The target was the recombination protein RecR from Chloroherpeton thalassium, a bacterial DNA repair protein. Its site combined helices and loops, with a largely nonpolar centre and charged edges.

Target sequence: MRYTSHAVETLIDEFAKLPGIGRKTAQRLTMFILHEEKEKVESLAQALLDLKNKVSYCSLCQNVTDKEIDPCNICTSVKRDKRVVCVVEAPNDVLAFEKTNQYNGLYHVLHGVISPLDGVGPDDLKVKELIHRLSETDPETSIKEVILAINPTVEGETTVLYLSKLLKPLGVKVTRIARGIPIGTELEYIDDATLTRALEGRSEL

Starting minibinder sequence: GKRLTAERVQRWMEFFEELMEEHMEDLERRIERYERERDRSRDRRERERLEREIEELKESGEYDRGINAEFMRRLQRKKEELEREERRRQ

Predicted structure:
Amino acid sequence: MRYTSHAVETLIDEFAKLPGIGRKTAQRLTMFILHEEKEKVESLAQALLDLKNKVSYCSLCQNVTDKEIDPCNICTSVKRDKRVVCVVEAPNDVLAFEKTNQYNGLYHVLHGVISPLDGVGPDDLKVKELIHRLSETDPETSIKEVILAINPTVEGETTVLYLSKLLKPLGVKVTRIARGIPIGTELEYIDDATLTRALEGRSEL
Amino acid sequence: GKRLTAERVQRWMEFFEELMEEHMEDLERRIERYERERDRSRDRRERERLEREIEELKESGEYDRGINAEFMRRLQRKKEELEREERRRQ
Repeated sequence: MRYTSHAVETLIDEFAKLPGIGRKTAQRLTMFILHEEKEKVESLAQALLDLKNKVSYCSLCQNVTDKEIDPCNICTSVKRDKRVVCVVEAPNDVLAFEKTNQYNGLYHVLHGVISPLDGVGPDDLKVKELIHRLSETDPETSIKEVILAINPTVEGETTVLYLSKLLKPLGVKVTRIARGIPIGTELEYIDDATLTRALEGRSEL
Repeated sequence: GKRLTAERVQRWMEFFEELMEEHMEDLERRIERYERERDRSRDRRERERLEREIEELKESGEYDRGINAEFMRRLQRKKEELEREERRRQ
């Protein structure tokens, strides 16, 4: 059943365009906003506009940054080891690593993986930008290690292979994050790729 | 971006076949080098270490082949999908 208000139907339609949001969820969100205070809704609307108007991708690492801050705060931080770059699929992965407080290097965001189903080929990733960064020759700032932090899917493993082929001739150390079996998981429920890599990463006790 | 075509997917398939072939050749050369070192070694501990390195490389190669086979199946399915779309337009 359609609502009688054009404005209500329009917002439902816009929310329903978002990934993972069906029309039922879009209706629920719209009704919540309808009953919310106007000032709070105006703040939300402004945040959406600011995201599109004031945010860009860092010219070095391709992570999200404010337009006025390029290169981003991570890339320019004096506290970080600029000789190590952790390659991730998406900006949210940078946030995940930062939350650990265990990583002190730089990042590079590919904005995807090679994925035939999604029509994403090697040329659609931020690989040229990574290669350009690796051309720096100053011993104090040249990148010495590239860590591939890519999910262990068929698409992810293919992307790792592609990157390894491109990066190794450049003289940088190419490593990959270790993959462990999740705590509380029984071995029979783990896919073959994960179990194989867990065996390969085994440690002596 | 550019429209995805069956011809473009075919070029991806050719590229990744060549990539995997080169990768496997490199693994084979590394395995052969370790095998020669193992055969020359008189130290039992060093031979055992080299045996482990050889086995790890062989297992990695088998894993990588499996990943590539599944990836190629996905590319082939995508190519066939696009070819069906092209025939419908004609």

All structures and outcomes here were computed, and none was tested by experiment. The binder had 90 residues, and every residue named with a higher number belongs to the target.

At the start, the binder's first helix laid W12, F15, F16, L19 and H23 across a target surface that included I114, P122, L161 and Y162. Its second helix set Y63 against E157, I67 against V154, and F71 among I114, P116, V154 and T158. Salt bridges at the edges included binder E22 to target K165 and binder R74 to target E155. This design was the first reference, meaning the best design so far, on which each round's mutations were made.

## Round 1

Against the reference, L75->F was predicted to give a poorer binder. The ring rested on target P116 as leucine had, gaining no new partner, while binder Y63 lost its hydrogen bond to E157 and its packing with A193 and R197. The extra bulk may have nudged the second helix.

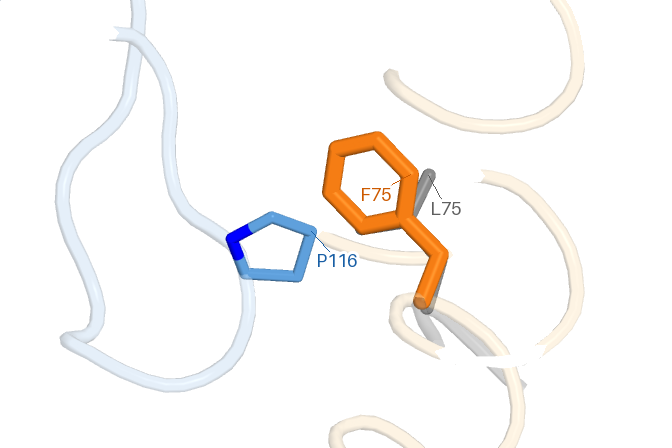
L75->F beside target P116, with the old side chain gray, the new one orange and the target blue. These views use one predicted model apiece and draw its polar contacts as dashes; the text follows the consensus of the predictions, so the two can differ.

## Round 2

The binder with F16->N + I67->W + F71->E + L75->V underperformed the reference in the prediction, and its pose moved. Binder F16 had covered I114, P122, T158 and Y162, whereas asparagine only grazed T158. E71 kept just V154 of the old ring's partners and brought a negative charge near target E155. W67 reached further, to T158 and L161, but apparently could not offset the loss of both phenylalanines.

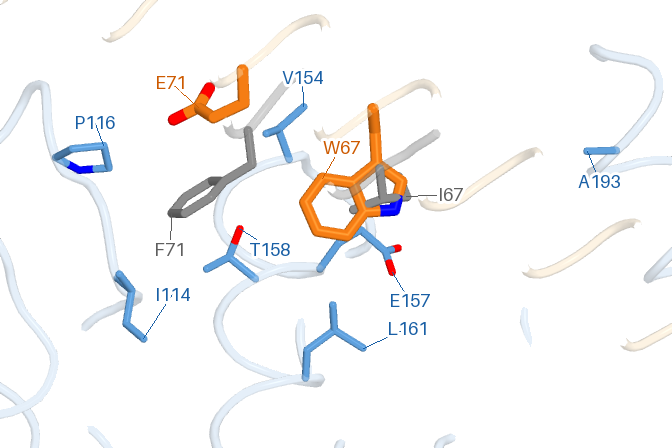
I67->W + F71->E among target I114, P116, V154, E157, T158 and L161.

## Round 3

Introducing M20->F + H23->Y + Y63->F + Q90->R lowered the predicted affinity. Without its hydroxyl, binder residue 63 still lay against target E157 but could not hydrogen-bond to it, and binder D64 came close to that same acid. The other mutated positions kept their contacts or lack of them, making the lost bond a plausible but unisolated cause.

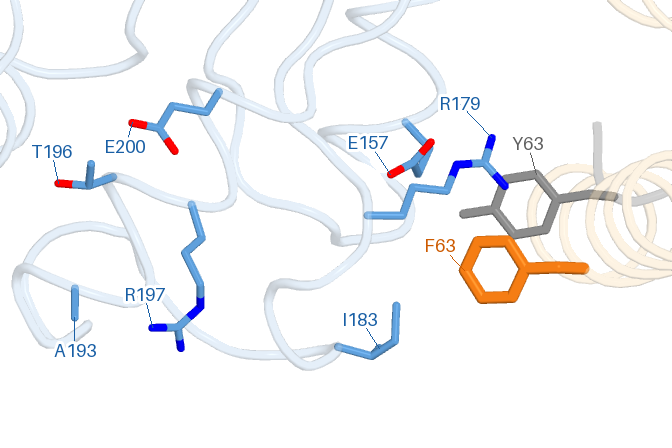
Y63->F near target E157, R179, I183, A193 and R197.

## Round 4

With L4->H + F15->W + D64->H + R74->W, the binder was expected to bind far less readily. No reliable pose emerged, so there were no new contacts to read. Binder F15 had rested on Y162, and R74 had formed a salt bridge with E155 that tryptophan could not reproduce, but no single mutation could be blamed.

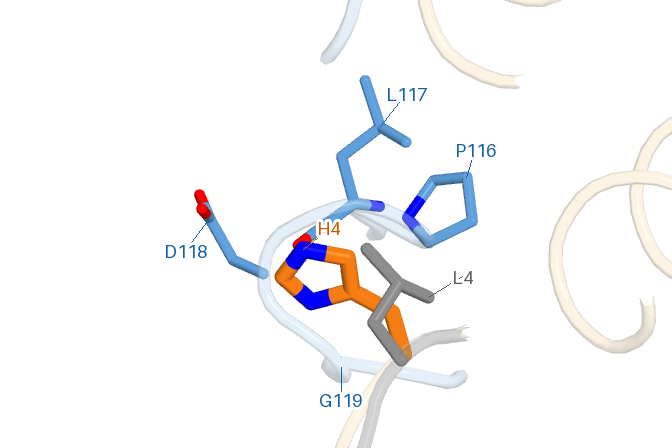
L4->H near target P116, L117, D118 and G119, with the old binder laid onto the new pose.

## Round 5

E56->Y + Y63->I + I67->M + F71->W greatly impaired predicted binding, and the binder could not be placed with confidence. The mutations removed the acid that had paired with target R202 and the hydroxyl that had bonded to E157. Tryptophan may also have been too large for the space F71 had filled.

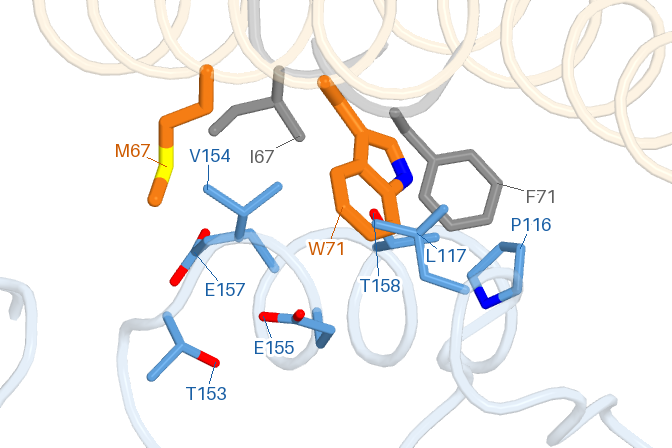
I67->M + F71->W near target P116, V154, E155, E157 and T158.

## Round 6

S60->V was predicted to make a better binder than the reference. Serine, on the second helix, had only brushed target E200, whereas valine packed against R179, whose long side chain offers some nonpolar surface. Binder Y63 also met R179, and new salt bridges joined binder D64 to R179 and binder D26 to K168. The gain may have come from this wider rearrangement as much as from valine's own contact. This design became the reference.

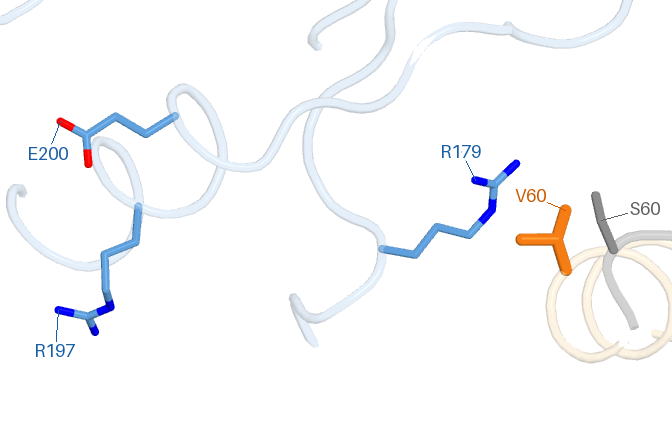
S60->V with target R179, R197 and E200.

## Round 7

The binder with M20->F + V60->A + R74->K was computed to outbind the reference. K74 preserved the salt bridge to target E155 and traded V154 for P116 and L117, while binder F16 regained P122. F20, like methionine, scarcely reached L161. A60 gave up the R179 contact, and the salt bridges gained in round 6 disappeared, so valine was evidently not essential. The contacts did not single out a cause, and all three mutations were carried forward.

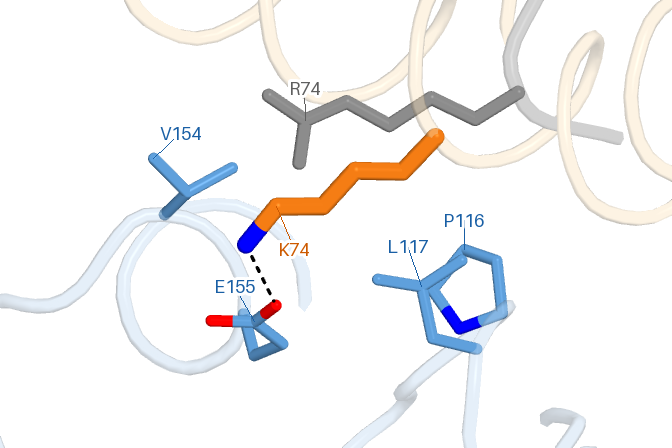
R74->K with target P116, L117, V154 and E155.

## Round 8

Introducing E7->R left the predicted affinity about the same. Neither side chain at this first-helix position held a lasting contact with the target, which probably explained why reversing the charge mattered so little. The reference kept E7.

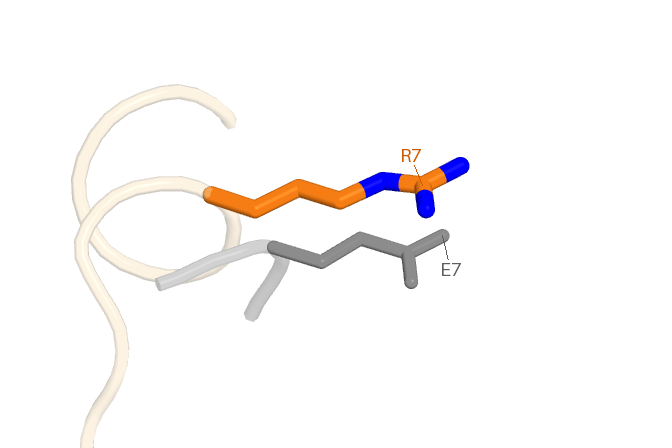
E7->R, with no target residue near enough to draw.

## Round 9

With F20->L + F71->L + K74->R, the modelled binder bound far less readily. Binder F71 had spanned I114, P116, V154 and T158, but leucine reached only V154, and the pose shifted. R74 still paired with E155, and residue 20 remained marginal. The smaller side chain at 71 was the likeliest cause, suggesting that nonpolar character alone was not enough there.

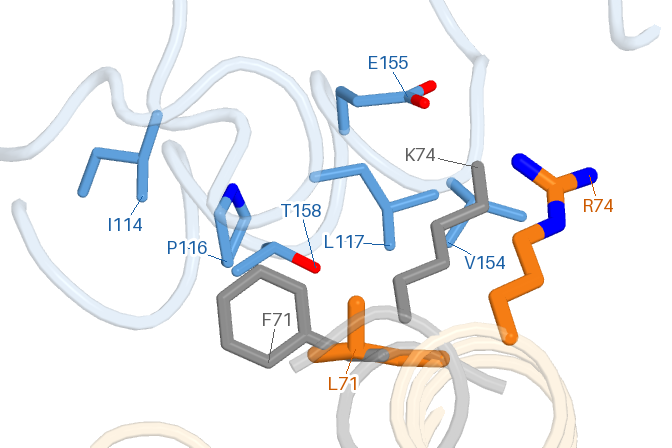
F71->L + K74->R among target I114, P116, L117, V154, E155 and T158.

## Round 10

E21->R + E35->R + Q76->E + K78->G improved predicted binding. Binder positions 21, 35 and 76 had no stable target contact before or after, and G78 only skimmed L117 where lysine had leaned on P116. The binder settled differently, however, bringing its L4 and V9 onto target L117 and its W12 onto P116. That nonpolar packing may have supplied the gain, though the mutated residues' contacts did not explain the shift. The whole set entered the reference.

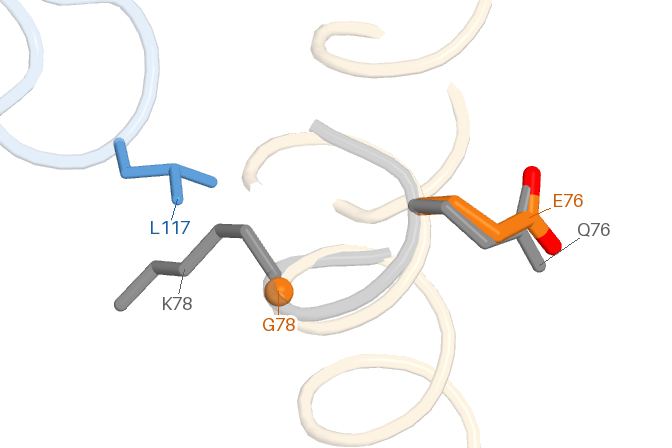
Q76->E + K78->G with target L117, the old binder laid onto the new pose.

## Round 11

Against the reference, H23->R + Y63->Q + F71->Y + L75->I was predicted to give a far poorer binder. R23 stayed on target L161 but put a positive charge near R179. Q63 hydrogen-bonded to R179 in place of E157 and lost I183. Y71 exchanged P116 for E155, and I75 nearly let go of P116 and L117. Charge repulsion and thinner nonpolar packing probably both contributed.

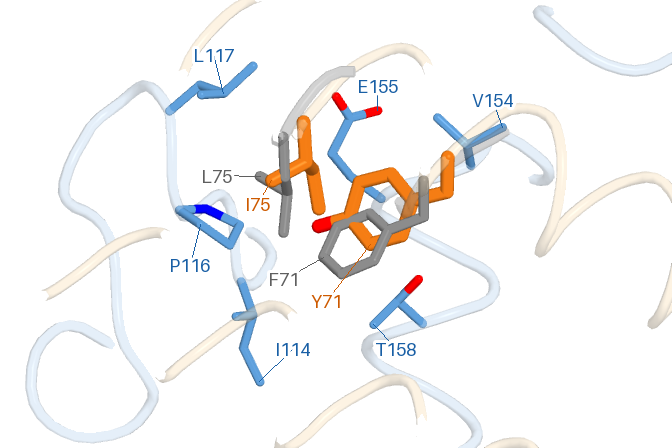
F71->Y + L75->I among target P116, L117, V154, E155 and T158.

## Round 12

The binder with E22->D + L27->I + K74->R roughly matched the reference in predicted binding. D22 kept the salt bridge to target K165, R74 kept the one to E155 while adding contact with V154, and residue 27 stayed off the interface. Both bridges appeared to tolerate another side chain of the same charge. The reference was retained.

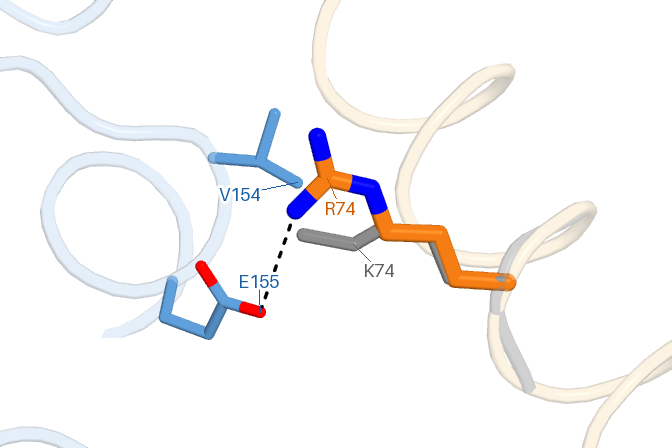
K74->R beside target V154 and E155.

## Round 13

Introducing H23->Y + E56->R + F71->R + K74->E sharply lowered the predicted affinity and left no trustworthy pose. Arginine replaced the ring that had covered target P116, V154 and T158, and an acid replaced the lysine paired with E155. Either mismatch could have destabilized the interface.

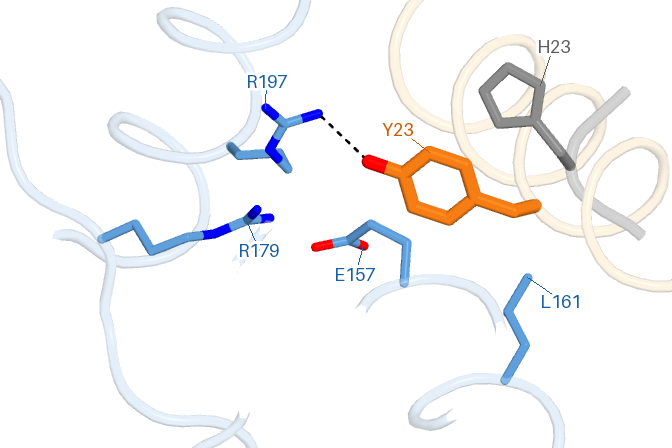
H23->Y with target E157, L161, R179 and R197, the old binder laid onto the new pose.

## Round 14

D26->W + I67->Y + E70->R + F71->Q severely impaired modelled binding, and the binder's placement was again uncertain. Binder D26 had paired with K168, I67 had lain against E157 and I183, and E70 and F71 had both met V154. Losing the acid at 26 and the ring at 71 plausibly hurt, but the effects could not be separated.

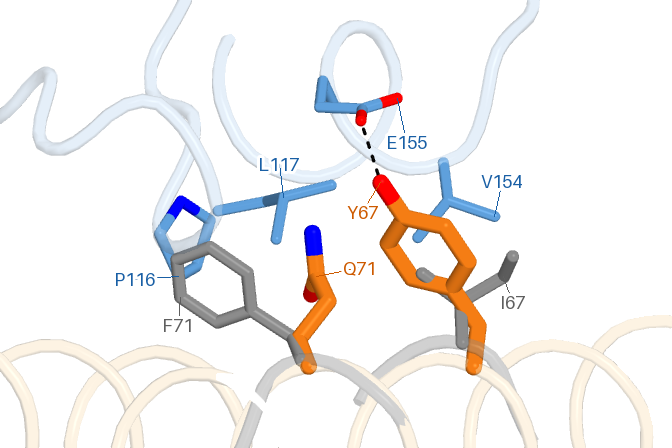
I67->Y + F71->Q with target P116, L117, V154 and E155, the old binder laid onto the new pose.

## The resulting design

The best design came from round 10. It carried M20->F + E21->R + E35->R + S60->A + R74->K + Q76->E + K78->G, and was predicted to bind far better than the start, with a confidently modelled interface.

Final sequence: GKRLTAERVQRWMEFFEELFREHMEDLERRIERYRRERDRSRDRRERERLEREIEELKEAGEYDRGINAEFMRKLERGKEELEREERRRQ

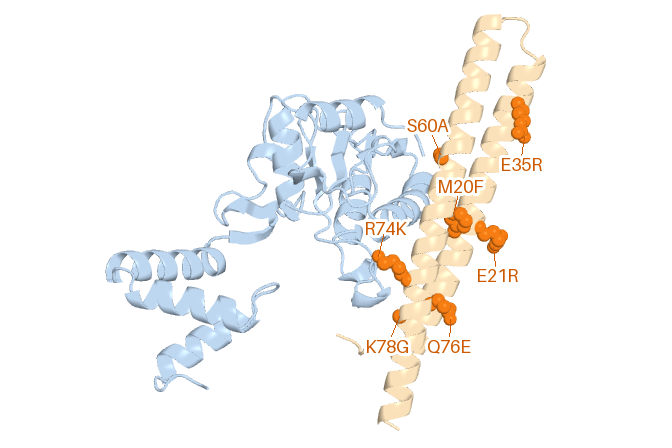
The whole final complex, with the target pale blue, the binder pale orange and side chains that differ from the start as orange spheres.

The predictions favored a nonpolar binder face, with W12 on target P116 and P122, F16 on I114 and T158, F15 and L19 on Y162, and L4, V9 and L75 on L117. Phenylalanine appeared best suited to binder position 71, over P116, V154 and T158. Every design that replaced it fared worse, although it was never changed alone. The same held for I67 and for Y63, whose ring and hydroxyl both engaged E157.

At the edges, the favored designs had an acid at binder 22 facing K165 and lysine or arginine at 74 facing E155. The final one also paired D26 with K168 and D64 with R179. Small nonpolar residues suited position 60, with only valine tested alone. The predictions argued against enlarging L75 to phenylalanine and, less directly, against polar replacements for F16 or F71 and like charges beside target E155, E157 or R179.